The target is an acylphosphatase from Gemmatimonadota: MESIHIEIRGRVQGVGFRWFVVEKAEELSLAGWVRNTSHGSVEIAAAGQRDALERFEAAMKPGPRGARVEEVRRLAAITPDSLPARFEIVR

The starting design is an 87-residue minibinder: SLEEAKEEFAEASGRKIAAFDQKYDQLLEEAAARGGGFSAEQRRRARELRDLYLAQQEAMRRVEEEGLSEDEVRELIREAEEGEAAL

Computed backbone of the complex, before any changes:
């Protein structure tokens, strides 16, 4: 089990991005969470199989209808076991 | 015109999606004020919001990818506005 920790920048809040992320994570059987940050970005931590995480991260670049993704940034590593098994939207 | 209807649909869809996000943020704030975690009632509400979001995304796909008539697009506008009012 591997993990990714990323921040999505652009026009990404108020456009259903967190719901899009949950849908993709569930399709790919990923653990983790997603949240809106106070500075207008979306932050994601996810864990699962390497190929699933690669497909998940690739899906973030187009995002959902209505979003404009300008940048996907890698953040500090997170231990996979620390993430919620049921992928969820958090505060 | 069909193009005008599509523009109106995009605006209505955007308002509805933003309203879903705002309602969900309210649930998160309420749970945090009680020490975290959704109540059973909040979980039901969260599922309802998610279902409404998914239905709206499907409507957006149809407008973009299917050759809908102006009347069909205007029906989707009415549905989006009705769903937003019910929030």
């Amino acid at each position: 089990m591997e993990s990714i920790h990323i921040e999505i920048r652009g026009r990404v809040q108020g456009v259903g991005f967190r719901w899009f992320v949950v849908e993709k994570a569930e399709e790919l059987s990923l653990a983790g969470w997603v949240r809106n940050t106070s500075h207008g970005s979306v932050e994601i931590a996810a864990a699962g199989q390497r190929d699933a995480l690669e497909r998940f991260e690739a899906a973030m670049k187009p995002g959902p209808r209505g979003a404009r993704v300008e940048e996907v940034r890698r953040l500090a590593a997170i231990t996979p076991d620390s993430l919620p098994a049921r992928f969820e939207i958090v505060r | 015109s069909l193009e005008e209807a599509k523009e109106e649909f995009a605006e209505a869809s955007g308002r509805k999606i933003a309203a879903f996000d705002q309602k969900y943020d309210q649930l998160l704030e309420e749970a945090a004020a009680r020490g975290g975690g959704f109540s059973a009632e909040q979980r039901r509400r969260a599922r309802e919001l998610r279902d409404l979001y998914l239905a709206q995304q499907e409507a957006m796909r149809r407008v973009e990818e299917e050759g809908l008539s102006e009347d069909e697009v205007r029906e989707l506008i009415r549905e989006a506005e009705e769903g937003e009012a019910a929030l």

The site includes a target helix carrying Arg18, Trp19, Phe20, Val22, Glu23 and Glu26. Around it lie loop residues Gly14 to Gly16, Pro64 to Gly66 and Ile89 to Arg91. The binder faces this surface with two helices. Each mutant is made from, and compared with, the best design so far, called the parent. All structures and binding outcomes here are computed, not measured.

Problem: Are Asp25 to Lys, Arg50 to Glu and Gln57 to Asn together likely to harm binding? Asp25, on the binder's first helix, forms a salt bridge with target Arg18. On the second helix, Arg50 lies against target Trp19 and pairs with Glu23 and Glu26, while Gln57 grazes target Pro64 and Arg65.

Solution: Yes, likely very harmful. The mutant has no reliable modelled position on the target. Both charge reversals probably turn attraction into repulsion, though no mutation is tested alone.

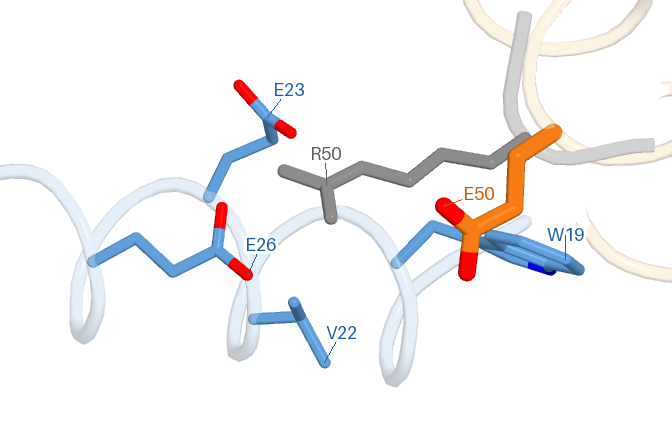
Arg50 to Glu, overlaid on the parent's pose, with the old side chain gray, the new one orange and target Trp19, Glu23 and Glu26 blue. These views use one predicted model apiece and draw its polar contacts as dashes; some don't hold up in repeat predictions, and the text doesn't count them.

Problem: Say we engineer Asp21 to Tyr into the first helix. Asp21 hydrogen-bonds to the backbone of target Gly14 and Gly16 and to Trp19, and pairs with Arg18. Gain, loss, or no real change?

Solution: A large predicted loss. No dependable complex emerges, which suggests that the ring is too bulky to sit so close to the target's loop.

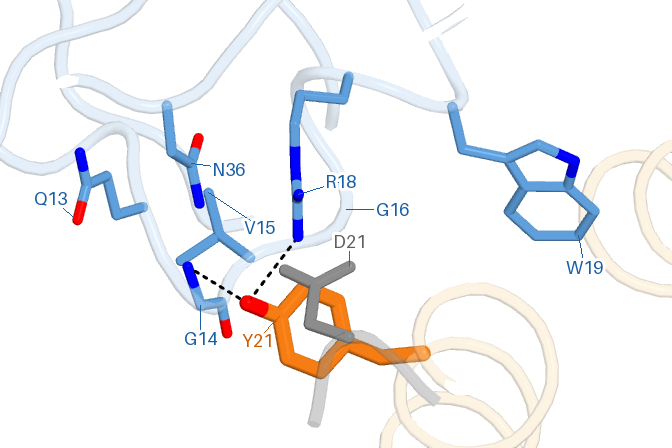
Asp21 to Tyr beside target Gly14, Gly16, Arg18 and Trp19.

Problem: What do Ala18 to Met, Leu28 to Lys and Glu64 to Asp do to affinity? On the first helix, Ala18 brushes target Gly14 and Leu28 rests on Val90. On the second, Glu64 lies along target Arg65 in a salt bridge.

Solution: They reduce predicted affinity. Met18 still hardly reaches Gly14, Lys28 hydrogen-bonds to the backbone of target Ile89, and Asp64 keeps the bridge without the packing. Binder Ala32 also leaves target Arg91. Lost packing may outweigh the new bond.

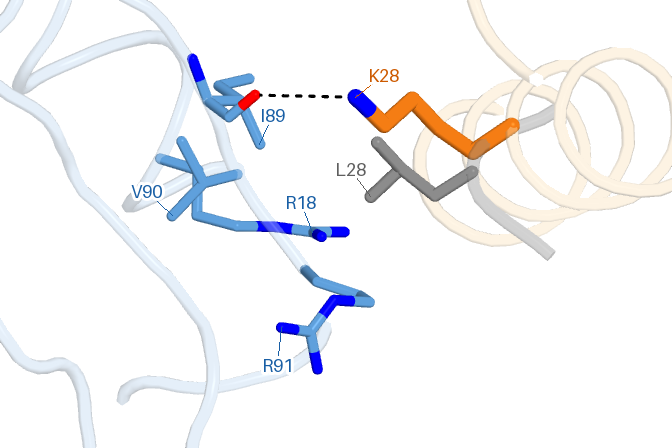
Leu28 to Lys near target Arg18, Ile89, Val90 and Arg91.

Problem: Could Leu28 to Gln alone, replacing the side chain that rests on target Val90, boost binding?

Solution: Yes, it is predicted to boost binding, and this mutant becomes the parent. Gln28 settles against target Arg91. A neutral polar side chain may suit this spot near two arginines better than leucine does.

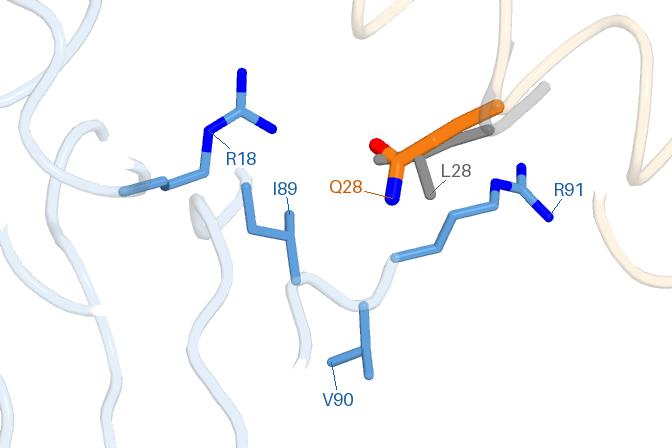
Leu28 to Gln with target Arg18, Ile89, Val90 and Arg91.

Problem: Can I order Ile17 to Leu, Ala18 to Gly and Gln28 to Val without worrying about losing binding? These first-helix residues touch target Val15, Gly14 (lightly) and Arg91, respectively.

Solution: No, predicted binding drops sharply. Leu17 and Val28 keep the same partners, and Gly18 adds a hydrogen bond between its backbone and that of target Gly14. However, binder Phe20 loses target Trp19, and Arg50 loses its bridge to Glu23. Glycine and valine are poor helix formers and may unsettle the binder.

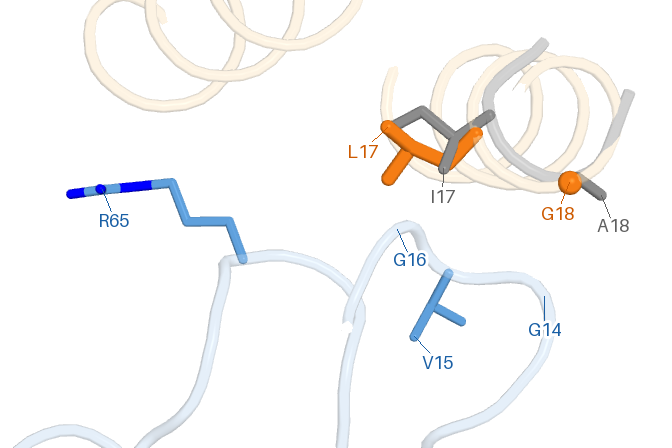
Ile17 to Leu and Ala18 to Gly near target Gly14, Val15, Gly16 and Arg65.

Problem: Is Gln28 to Glu likely to be harmful to binding? The parent's glutamine leans on target Arg91.

Solution: Yes, harm is predicted. Glu28 only skims target Arg18, Ile89, Val90 and Arg91. It forms no salt bridge despite the nearby arginines, so it appears to give up packing for little return.

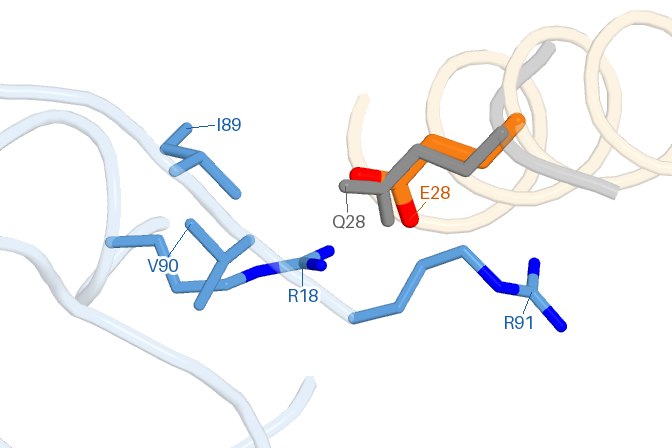
Gln28 to Glu among target Arg18, Ile89, Val90 and Arg91.

Problem: Say we put Glu64 to Lys into the second helix, where the glutamate both packs against and pairs with target Arg65. Gain, loss, or no real change?

Solution: A computed loss. Lys64 places a positive charge close to Arg65, presumably replacing the salt bridge with repulsion.

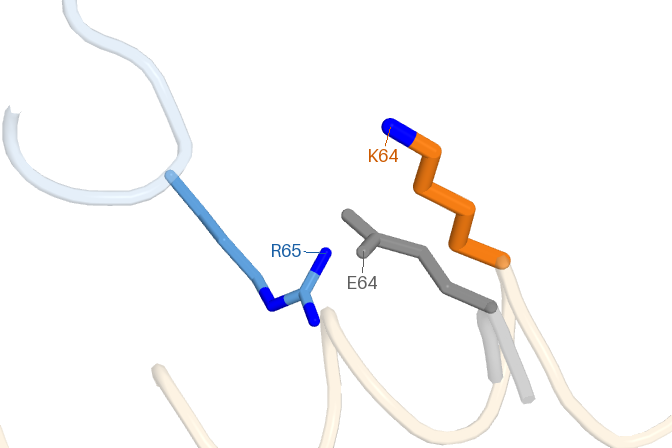
Glu64 to Lys beside target Arg65.

Problem: Please excuse the basic question, but what does Arg50 to Phe do to affinity? The arginine covers target Trp19 and bridges to Glu23 and Glu26.

Solution: It greatly reduces predicted affinity. Phe50 touches Trp19 and Glu23, and binder Asp21 regains a hydrogen bond to Trp19, but both salt bridges disappear. Packing apparently cannot replace a positive charge beside these glutamates.

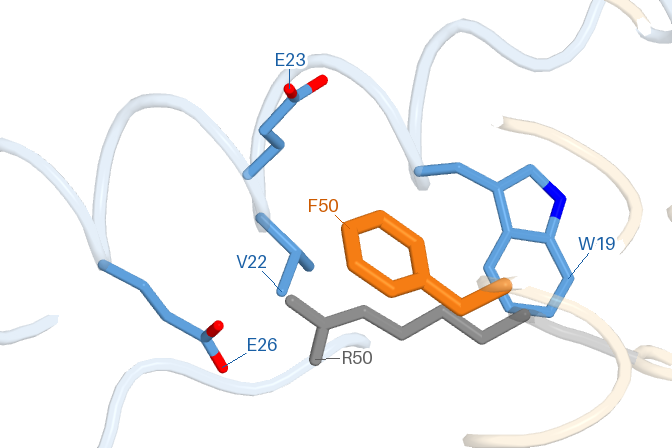
Arg50 to Phe with target Trp19, Val22, Glu23 and Glu26.

Problem: Could Asp21 to Ile strengthen binding? In this parent, Asp21 hydrogen-bonds to the backbone of target Gly14, Val15 and Gly16 and pairs with Arg18.

Solution: No, it is expected to weaken binding greatly. Ile21 rests against Gly14 and Val15 without any of those polar bonds. Its fit is probably not good enough to repay their loss.

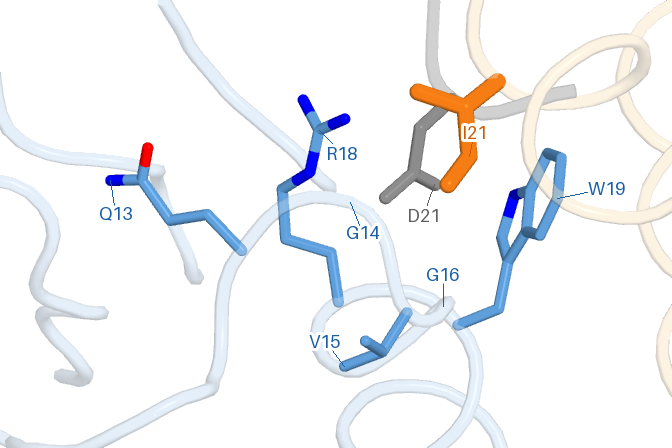
Asp21 to Ile beside target Gly14, Val15, Gly16 and Arg18.

Problem: Can I order Tyr53 to Phe without risking binding? This second-helix ring sits against target Gly16 and Trp19.

Solution: Yes, predicted binding improves greatly, and the mutation joins Gln28 in the parent. Phe53 keeps both contacts and reaches target Phe20, while binder Gln57 now meets Arg65. Removing the hydroxyl may let the ring settle more snugly into a largely nonpolar patch.

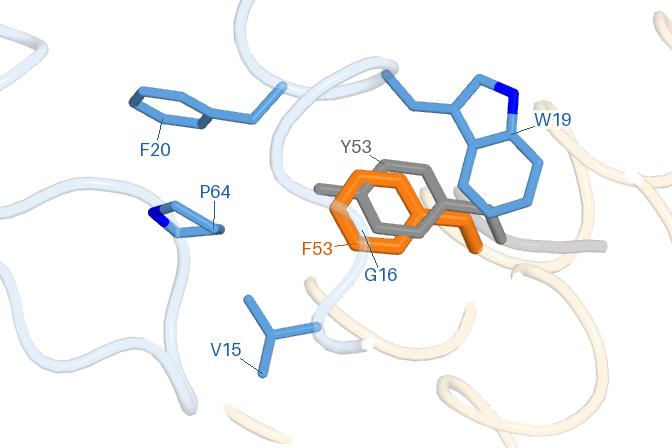
Tyr53 to Phe with target Gly16, Trp19 and Phe20.

Problem: Is Leu54 to Ile likely to hurt binding? Leu54, on the second helix, lies against target Glu23.

Solution: Yes, it is predicted to hurt. Ile54 still touches Glu23, so the contacts do not explain the decline. Branching next to the backbone may suit this helical position less well.

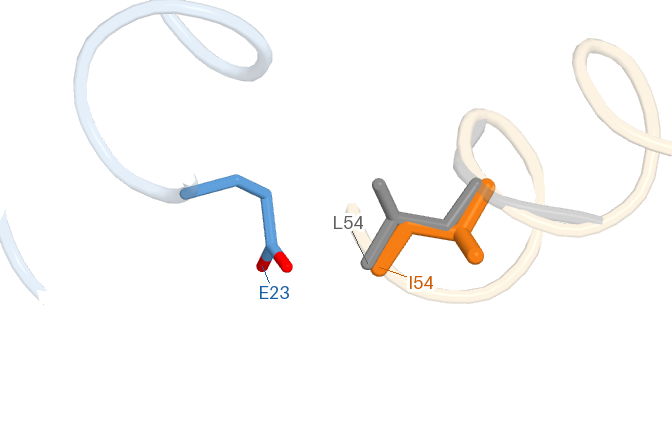
Leu54 to Ile beside target Glu23.

Problem: Say we engineer Gly14 to Ala, Asp21 to Val and Leu54 to Phe into the binder. Its own Gly14, on the first helix, has no lasting target contact. Asp21 bonds to the target's Gly14 to Gly16 loop and Arg18, and Leu54 touches target Glu23. Gain, loss, or no real change?

Solution: A predicted gain, and all three mutations enter the parent. Ala14 likewise has no lasting contact, Val21 fits against target Gly14 and Trp19, and Phe54 spans Trp19 and Glu23. Binder Gln28 stops packing against target Arg91, and Phe53 against Phe20. Extra coverage of Trp19, perhaps with a helix steadied by alanine, may repay the lost polar bonds. Valine might fit where the larger isoleucine does poorly, or its companions might mask a cost.

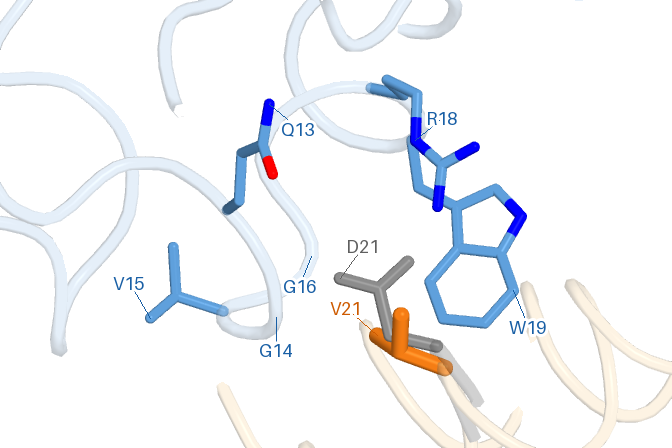
Asp21 to Val near target Gly14, Arg18 and Trp19.

Problem: What does the binder mutation Phe20 to Tyr do to affinity? This first-helix ring contacts target Trp19.

Solution: It leaves predicted affinity about level, and the parent keeps Phe20. Tyr20 makes the same contact, so the hydroxyl seems tolerated without adding anything.

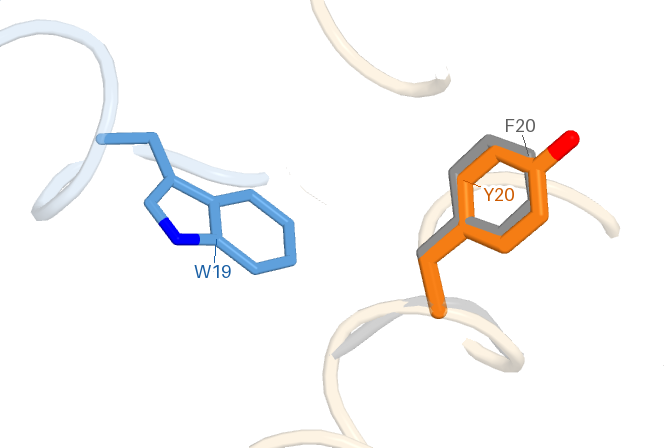
Binder Phe20 to Tyr beside target Trp19.

Problem: Could Ile17 to Leu, Phe54 to Val and Arg61 to Met boost binding? Ile17 meets target Val15, Phe54 covers Trp19 and Glu23, and Arg61, on the second helix, lies along target Arg65.

Solution: No, they are predicted to reduce it severely, and the mutant cannot be placed with confidence. Shrinking residue 54 may uncover Trp19, but the effects cannot be separated. Leu17 appears in two much poorer mutants, both times with other mutations.

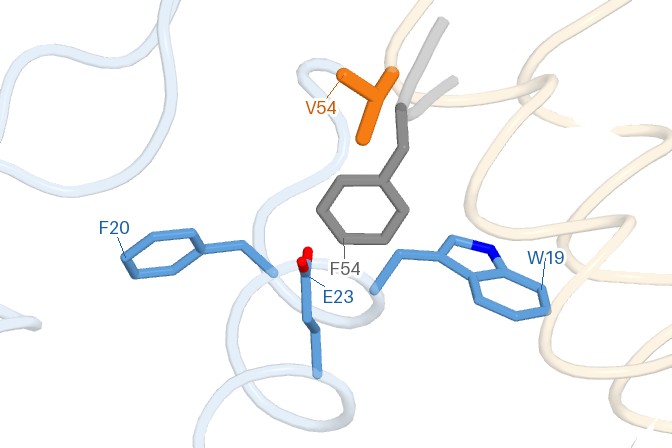
Phe54 to Val with target Trp19, Phe20 and Glu23.

Problem: Can I order Asp25 to Phe without worrying about binding? Asp25 forms a salt bridge with target Arg18.

Solution: No, binding is expected to drop steeply, and no trustworthy bound arrangement is found. With Asp21 gone, Asp25 is the only acid paired with Arg18, a role that a bulky, uncharged ring presumably cannot fill.

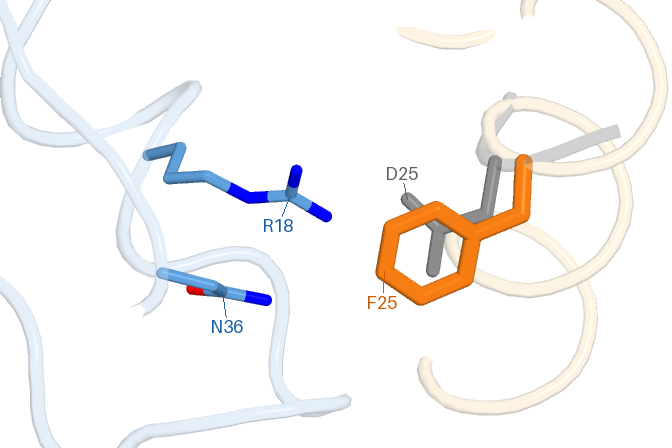
Asp25 to Phe, overlaid on the parent's pose, near target Arg18 and Asn36.

Problem: Is Tyr24 to Val likely to be harmful to binding? From the first helix, Tyr24 reaches both target Trp19 and Ile89.

Solution: Yes, the predicted harm is large. Val24 retains only Trp19. Binder Leu49 and Arg50 lose their contacts with Trp19, and Ala32 loses target Arg91. The tyrosine ring may therefore support packing across both helices.

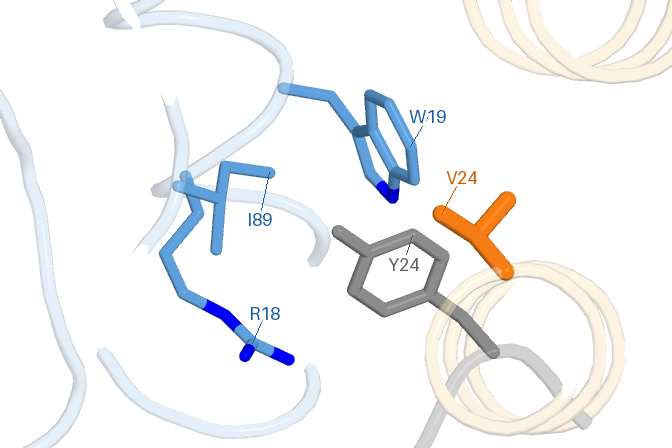
Tyr24 to Val with target Arg18, Trp19 and Ile89.

The best design overall carries Gly14 to Ala, Asp21 to Val, Leu28 to Gln, Tyr53 to Phe and Leu54 to Phe. It has a confidently modelled interface and is predicted to bind far better than the starting design.

Its sequence is: SLEEAKEEFAEASARKIAAFVQKYDQLQEEAAARGGGFSAEQRRRARELRDLFFAQQEAMRRVEEEGLSEDEVRELIREAEEGEAAL

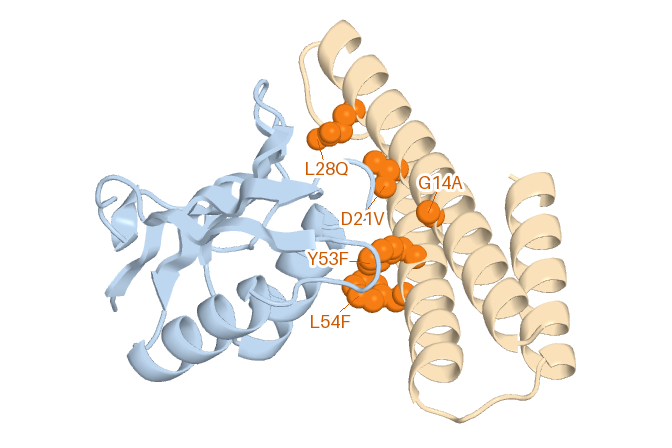
The whole final complex, with the target pale blue, the binder pale orange and side chains that differ from the start as orange spheres.

The predictions favor a binder that surrounds target Trp19 with nonpolar surface, here from Phe20, Val21, Tyr24, Leu49, Phe53, Phe54 and the side chain of Arg50. They prefer tyrosine to valine at 24 and, strongly, phenylalanine to tyrosine at 53, while 20 accepts either ring. Ala14, Val21 and Phe54 are supported only as a set.

Around that core, they favor complementary charges: Asp25 for target Arg18, Arg50 for target Glu23 and Glu26, and Glu64 for target Arg65, which binder Gln57, Met60, Arg61 and Glu65 also contact. At 28 they favor neutral, polar glutamine, which ends up hydrogen-bonded to target Arg18. They argue against reversing or removing those three charges, putting glutamate at 28 or isoleucine at 54, and replacing Asp21 with tyrosine or isoleucine alone.